# Mutating an antibody Fv against an Azospirillum nucleotidyltransferase domain

The site on this nucleotidyltransferase domain-containing protein from Azospirillum sp. poses a mixed chemical problem. Its largely helical surface interleaves acidic side chains with tyrosines and aliphatic residues, so a binder must cover nonpolar patches without leaving nearby carboxylates stripped of water and unpaired.

Target sequence: MPDTLTKKVPDPLALDVVRELKARLQRRFGDRLVAVYLFGSRARGDHRPDSDTDVAVFLEEEENDPVEERYDVIDDSYDLLLERGLYIQPWTLPEGARQDPRRYRCGPLVASILRDGIQV

Starting Fv: VH: EVKLVESGGGLVKPGGSLKLSCAASGFTFRNHLMSWVRQTPEKRLEWVVSIYPGGEALYLDSVKGRFTVSRDNARNILYLQMTSLRSEDTAMYFCARVKVTPGTLNYRLDVWGAGTSVTVSS VL: DVLMTQTPLSLPVSLGDQASISCRSSQTLLKSNGTTQLDWFLQKPGQSPKLLIYKVSERASGVPDRFSGSGSGTDFTLKISRVEAEDLGVYYCFQMLNRPGTFGGGTKLEIK

Predicted structure:
């Protein structure tokens, strides 16, 4: 049998929650929000019920304090925990690292997300 | 009844270390953002740190790198590890629960403990 | 950092008087979603602070209706319509909209 028949599928609840997170982030950041990915165990389908939901959030750099933007993403994720009961671990990443991972310290993580993650 | 009980305060010399604990009960601790707030001898209130359920934390700049907040969601305990203590860190340290109104991101410190005293003195 | 300035620093009153406490912020506390985040705390002698008002005007659970908050932008007011003995203590305003969260310097409500 091909390996794809035994492959676990992404967590449907996580996908729904991450789509809602993306919608909220679009309202907050507008065109600066470039991409959102689900990754980690809930993307692979090998998660536990209490596993975090790993989410990559790619923003255009430069206009505001990047620390404050990171916490804005964390706050929107926390709001969804309260509404939906799903723990989100967001990763706020520069869009430049998606375009050229070799120029960023986060490049290896970003390359892994692009290879194995699910864009929502 | 929601309760927050702080402990671990004491007298310590400058440069010293101290670990504060806050035992929480009466609510779903693991779902709440939690904070440490301190009150100086001059009665000024100062937010110190908040920690999200997942462990991300935002610190007051003057304590960043010296203080580490952590939480044990299984035991309902909030911690504050303080190092490189200075006389300016002398205060009553309160544990506080943060409540949020969903959809508005309106955060408020709705329940406070009684505090634990920290004195940093030569 | 958002500076929170309270006036007066001390407010002597007689029981039954109306009291009014002002808080001014150095930046607007109006959030982009149209809500304003300004909280009030009361610290009675020997106790920890207790949340009194949040979102400018919303009373916390168990807070009597003689407490009211108002204001917008950078100027906010806490009013007590008829001061009772249990209202004595230090009042603090607070914002956590802009990081870091910051408190006002306090207003001591005391008997003449």

All structures, and all judgments of whether binding rises, falls or holds, are computed rather than measured. Numbering is sequential along each chain. Each mutant is built on and compared with the parent, the best design up to that point.

## 1. Heavy-chain R30K and Y107I

Heavy-chain R30 hydrogen-bonds to target Y87, while Y107 hydrogen-bonds to target D75 and packs against D75 and Y78. Carrying R30K and Y107I, the Fv is predicted to be severely impaired in binding. No reliable complex emerges. Isoleucine cannot donate a side-chain hydrogen bond to D75, a plausible cost, although R30K may contribute.

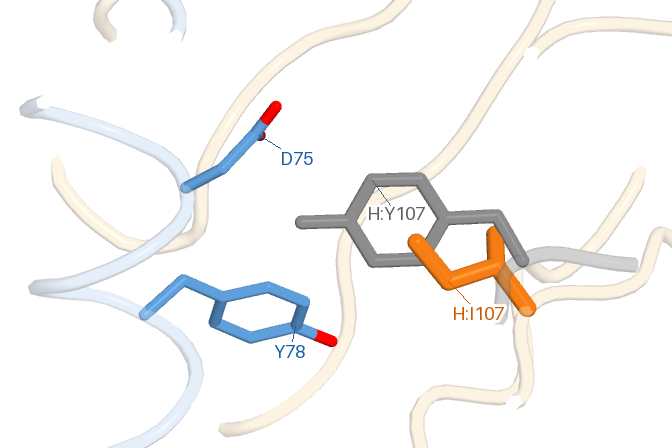
Heavy-chain Y107I overlaid on the parent's pose near target D75 and Y78, with the old side chain gray, the new one orange and target residues blue. Only one of the repeated predictions is pictured each time, with dashes for its possible hydrogen bonds; a bond that most other predictions lack is treated as absent in the text.

## 2. Heavy-chain A57V, P102R and Y107L

Heavy-chain A57 makes a backbone hydrogen bond to target Y71, P102 rests on target E83, and Y107 engages D75. Relative to the parent, these mutations make a far poorer predicted binder. Its placement is uncertain. Another aliphatic residue at 107 would again deprive D75 of a partner, but blame cannot be apportioned.

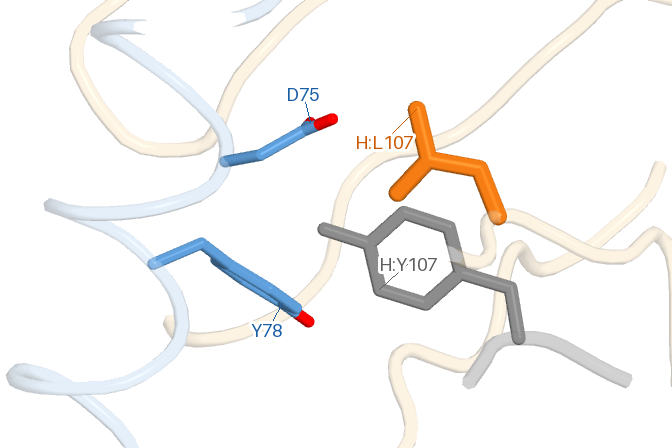
Heavy-chain Y107L with target D75 and Y78.

## 3. Heavy-chain N31I and Y107R

Heavy-chain N31, in CDR-H1, hydrogen-bonds to target Y87 and, through backbone, to Y78; Y107, in CDR-H3, meets D75 and Y78. Introduced together, N31I and Y107R produce a predicted gain in binding, and the mutant becomes the parent. I31 keeps the backbone bond and trades the Y87 bond for packing on target L81, while R107 forms a salt bridge with D75. Both added nonpolar contact and charge pairing could explain the gain.

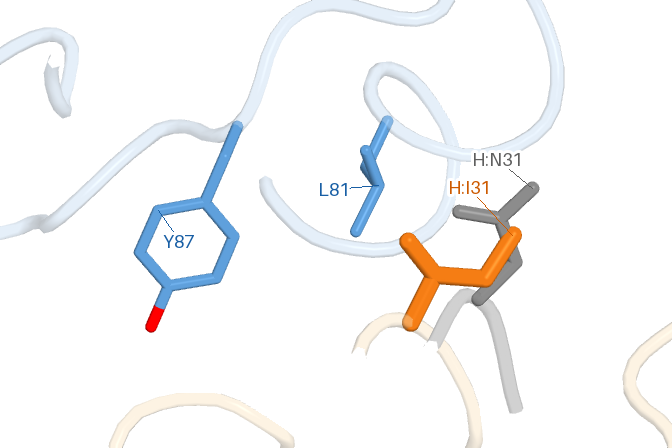
Heavy-chain N31I with target L81 and Y87.

## 4. Heavy-chain Y52W and V100L

Heavy-chain Y52 lies against target Y71 and I74 and hydrogen-bonds to D75; V100 contacts target Y78 and L82. Incorporating Y52W and V100L is expected to reduce affinity. W52 reaches Y78 but drops the D75 bond, and L100 retains only L82. Heavy-chain R107 gains a salt bridge to target D79 as G103 loses its backbone bond there. The extra bulk apparently fails to repay the lost contacts.

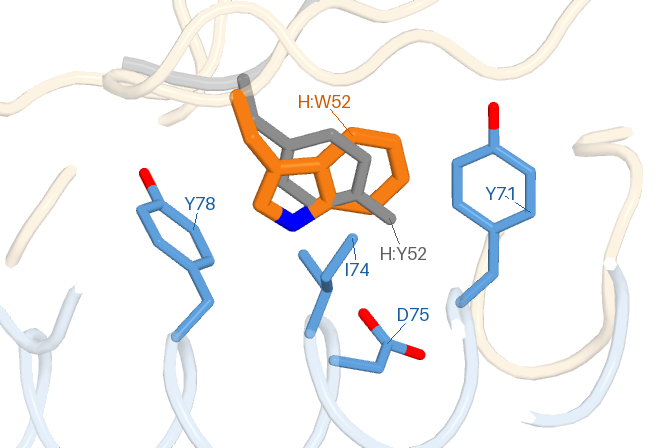
Heavy-chain Y52W with target Y71, I74, D75 and Y78.

## 5. Heavy-chain L33W and G54A

Heavy-chain L33 packs on target Y78 and makes a backbone hydrogen bond to it; G54 makes one to target Y87. With the parent as baseline, the pair sharply lowers predicted affinity. The complex cannot be modelled with confidence. Both side chains grow, so crowding is a reasonable guess.

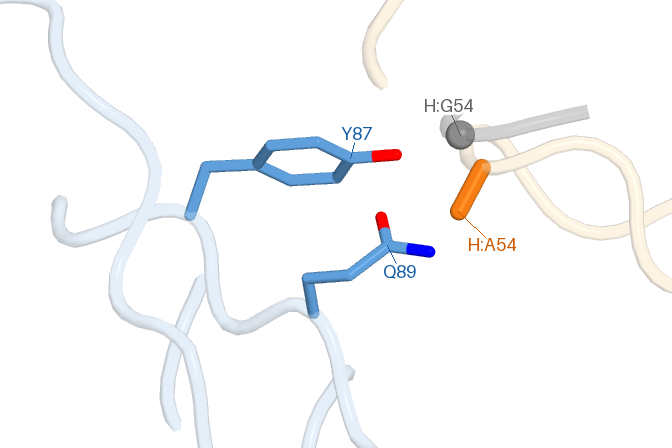
Heavy-chain G54A with target Y87 and Q89.

## 6. Heavy-chain I31T, T101D and R108H

Heavy-chain I31 contacts target Y78 and L81, T101 grazes target D79, and R108 has no persistent target contact. This mutant is predicted to bind more tightly and replaces the parent. T31 preserves both contacts, D101 brushes target L82, and H108 stays uninvolved. Heavy-chain L33 loses its backbone bond to Y78, and light-chain R99 its salt bridge to target D75. These contacts do not explain the improvement.

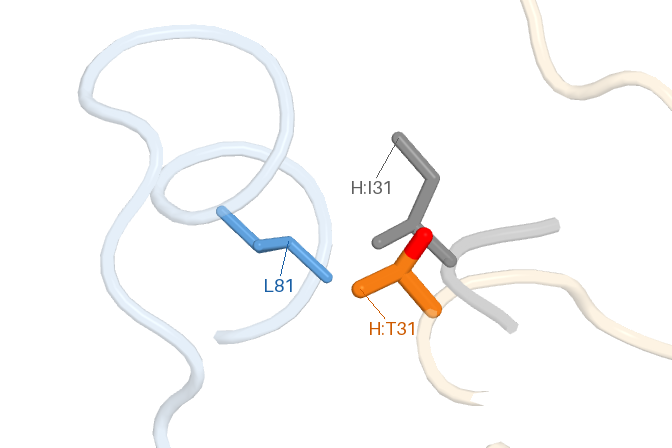
Heavy-chain I31T with target L81.

## 7. Heavy-chain T31N and light-chain L30V

Heavy-chain T31 has a backbone bond to target Y78 and packs on L81; light-chain L30 makes no lasting target contact. Carrying both mutations, the Fv is impaired in predicted binding. The contacts are unchanged. Asparagine may suit the nonpolar L81 less well, or L30V may act indirectly.

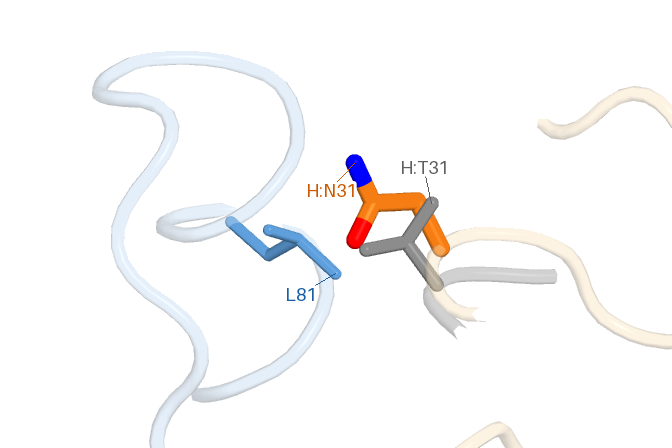
Heavy-chain T31N with target L81.

## 8. Heavy-chain T31S and R107K

Heavy-chain T31 touches target Y78 and L81, and R107 pairs with target D75. Relative to the parent, which is retained, T31S and R107K make a roughly equivalent predicted binder. S31 keeps the backbone bond but packs on target Y87 instead of L81, and K107 maintains the salt bridge. Light-chain R99 regains D75, while heavy-chain G54 loses its Y87 bond. Either cation seems serviceable at 107.

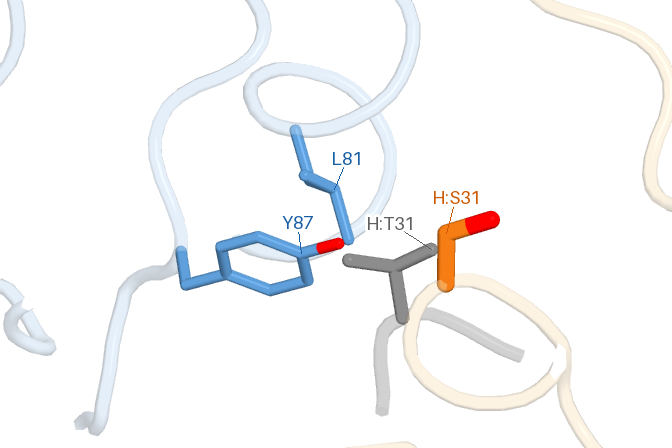
Heavy-chain T31S with target L81 and Y87.

## 9. Heavy-chain L33I and V100I

Heavy-chain L33 and V100 both pack on target Y78, and V100 also meets L82. Introduced into the parent, the two isoleucines produce a large predicted loss in binding. No dependable pose results. Since hydrophobicity is preserved, the fit around Y78 probably depends on side-chain shape.

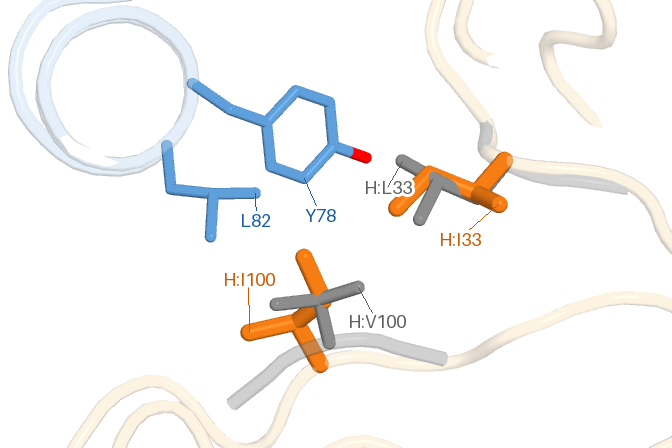
Heavy-chain V100I and L33I overlaid on the parent's pose near target Y78 and L82.

## 10. Heavy-chain G54N and P102Y

Heavy-chain G54 has its backbone bond to target Y87, and P102 sits on target L82. Incorporating G54N and P102Y is expected to reduce affinity greatly. N54 only skims target I88, Q89 and P90, and Y102 shifts to E83. Despite gains at target Y71 and Y78, heavy-chain T31, G103 and L105 lose contacts with L81, D79 and D75, respectively. Glycine and proline may maintain loop shapes on which other contacts depend.

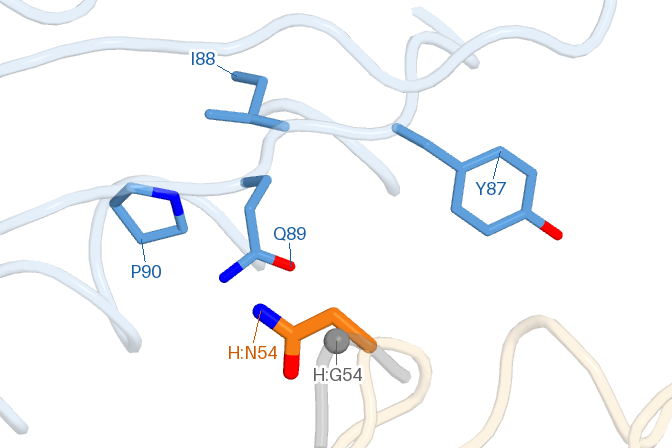
Heavy-chain G54N with target Y87, I88, Q89 and P90.

## 11. Heavy-chain R30G and L58E

Heavy-chain R30 packs against target D50, and L58 against target Y71. With the parent as baseline, these mutations lower predicted affinity. G30 loses contact; E58 still meets Y71, but heavy-chain Y52 no longer does. Light-chain R99 picks up Y71 and D75. Removing a cation and adding an anion plausibly disfavors this acidic surface.

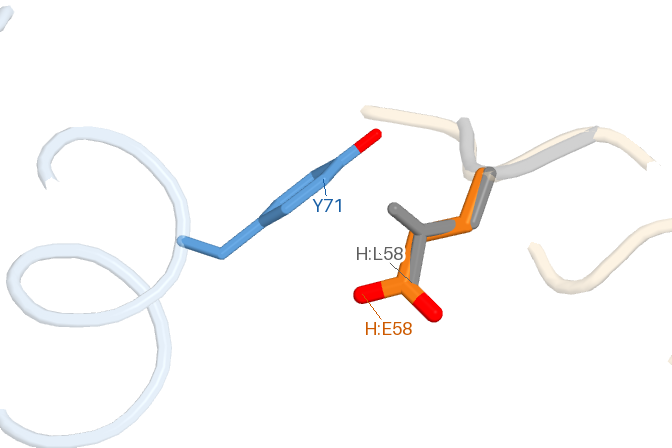
Heavy-chain L58E with target Y71.

## 12. Heavy-chain V100L and light-chain R99K

Heavy-chain V100 contacts target Y78 and L82, while light-chain R99 only grazes target V67 and Y71 in this parent. The mutant is predicted to bind far more loosely. Its pose is unresolved. Leucine may again fit poorly at 100, and lysine offers fewer hydrogen-bonding arrangements than arginine, but neither effect is isolated.

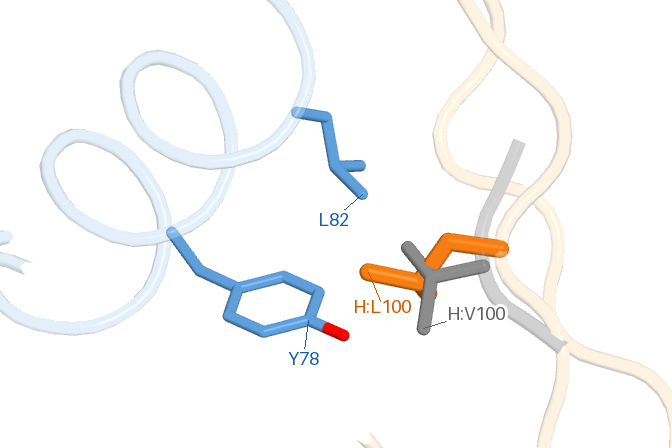
Heavy-chain V100L overlaid on the parent's pose near target Y78 and L82.

## 13. Heavy-chain H32Y and light-chain P100Q

Heavy-chain H32 lightly touches target Y78, and light-chain P100 has no stable target contact. Carrying H32Y and P100Q, the Fv is improved in predicted binding and becomes the parent. Neither new residue adds contact. However, neighboring light-chain R99 now packs on target Y71, hydrogen-bonds to its backbone and forms a salt bridge with D72. Removing the proline may let CDR-L3 position this arginine better, though H32Y could also contribute.

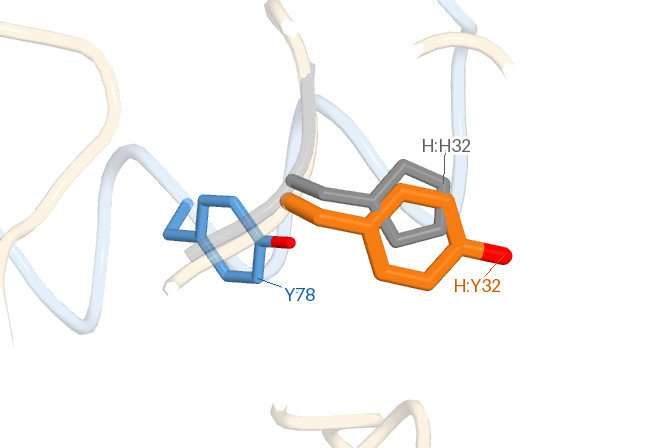
Heavy-chain H32Y with target Y78.

## 14. Heavy-chain L58I and L105V, light-chain R99W

Heavy-chain L58 contacts target Y71, and L105 target D75 and D79. Light-chain R99 engages Y71 and forms salt bridges with target E68, D72 and D75. Relative to the parent, the three mutations make a much poorer predicted binder. W99 packs on E68, Y71 and D72 and hydrogen-bonds to D75, but supplies no charge. I58 keeps Y71, V105 loses D79, and heavy-chain Y52 loses packing on Y71 and D75. The missing salt bridges are a likely cause.

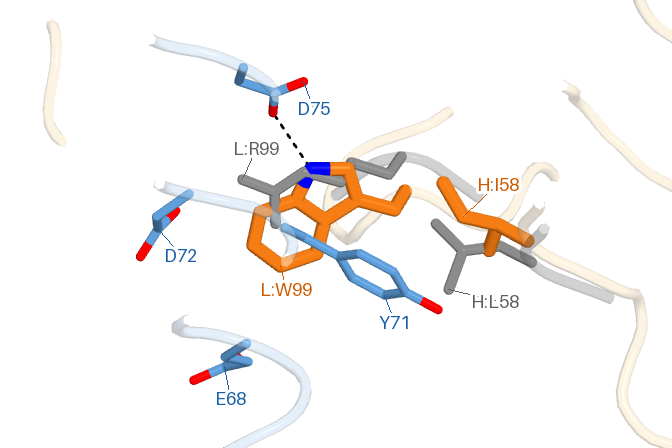
Light-chain R99W and heavy-chain L58I with target E68, Y71, D72 and D75.

## 15. Heavy-chain L33V and R107G

Heavy-chain L33 rests on target Y78, and R107 pairs with target D75. Introduced into the parent, L33V and R107G produce a steep predicted loss in binding. V33 still reaches Y78, whereas G107 has no steady target contact. D75 loses a partner and the loop may become more flexible, both credible penalties.

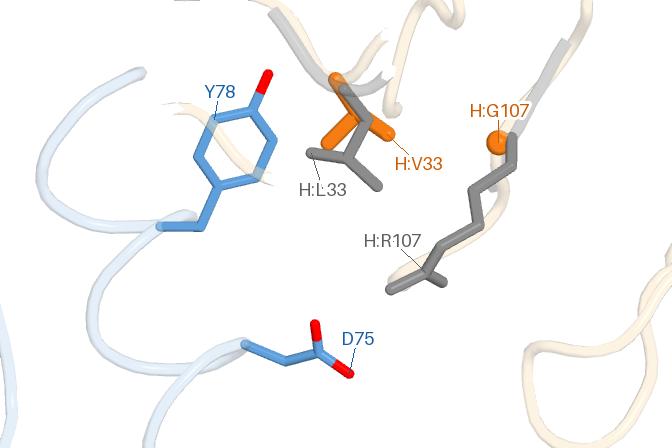
Heavy-chain L33V and R107G with target D75 and Y78.

## 16. Heavy-chain L33V and L58M

Heavy-chain L33 and L58 pack on target Y78 and Y71, respectively. Incorporating L33V and L58M is expected to reduce affinity. Both contacts persist, but light-chain R99 loses its bond to the Y71 backbone. The decline is milder than in mutant 15, which shares L33V, suggesting that R107G costs more than L58M.

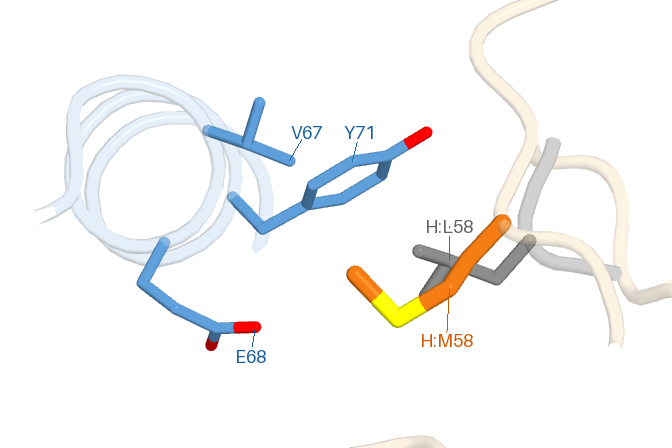
Heavy-chain L58M with target V67, E68 and Y71.

## 17. Heavy-chain L58I and light-chain R99I

Heavy-chain L58 meets target Y71, as does light-chain R99, which also pairs with E68, D72 and D75. With the parent as baseline, these mutations lower predicted affinity. Both isoleucines pack on Y71, but the salt bridges from position 99 vanish and heavy-chain Y52 loses packing on D75. As in mutant 14, heavy-chain E56 gains a salt bridge to target R70, apparently insufficient compensation.

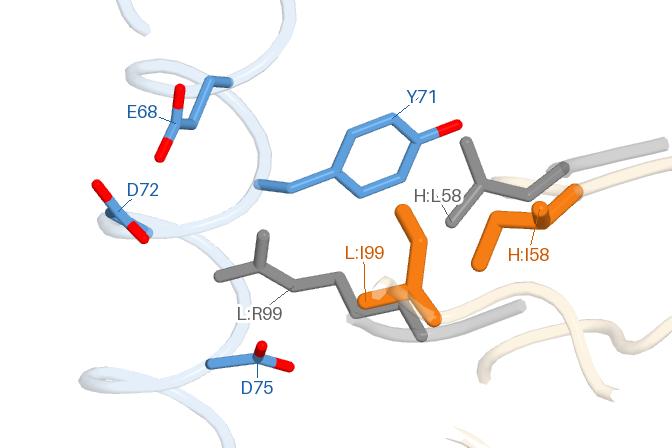
Light-chain R99I and heavy-chain L58I with target E68, Y71, D72 and D75.

## What the target wants from a binder

The best design is mutant 13, which has a confidently modelled interface and is predicted to bind far better than the starting Fv. It carries heavy-chain N31T, H32Y, T101D, Y107R and R108H, and light-chain P100Q.

Final Fv: VH: EVKLVESGGGLVKPGGSLKLSCAASGFTFRTYLMSWVRQTPEKRLEWVVSIYPGGEALYLDSVKGRFTVSRDNARNILYLQMTSLRSEDTAMYFCARVKVDPGTLNRHLDVWGAGTSVTVSS VL: DVLMTQTPLSLPVSLGDQASISCRSSQTLLKSNGTTQLDWFLQKPGQSPKLLIYKVSERASGVPDRFSGSGSGTDFTLKISRVEAEDLGVYYCFQMLNRQGTFGGGTKLEIK

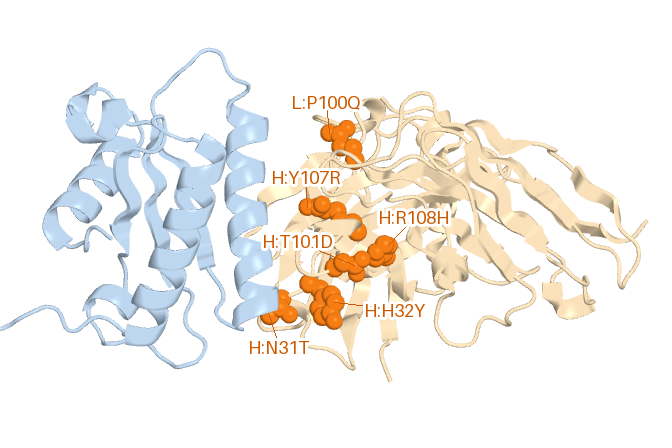
The final complex, with the target pale blue, the binder pale orange and side chains that differ from the start as orange spheres.

The predictions favor cations facing the target's acidic helix: arginine or lysine at heavy-chain 107 for D75, and arginine at light-chain 99 for E68, D72 and D75. Heavy-chain Y52 suits the mixed surface, packing on target Y71 and I74 while hydrogen-bonding to D75.

They also favor closely fitted aliphatic residues: heavy-chain L33 and V100 at target Y78, L58 at Y71, and L105 along D75 and D79. A small hydroxyl-bearing residue serves at heavy-chain 31, and G54 and P102 appear worth preserving.

Because mutations come in combination, individual assignments remain inferences. The modelled outcomes argue against aliphatic residues or glycine at heavy-chain 107, replacing light-chain R99, adding acid at heavy-chain 58, and even conservative reshaping of the side chains that pack on the target's tyrosines.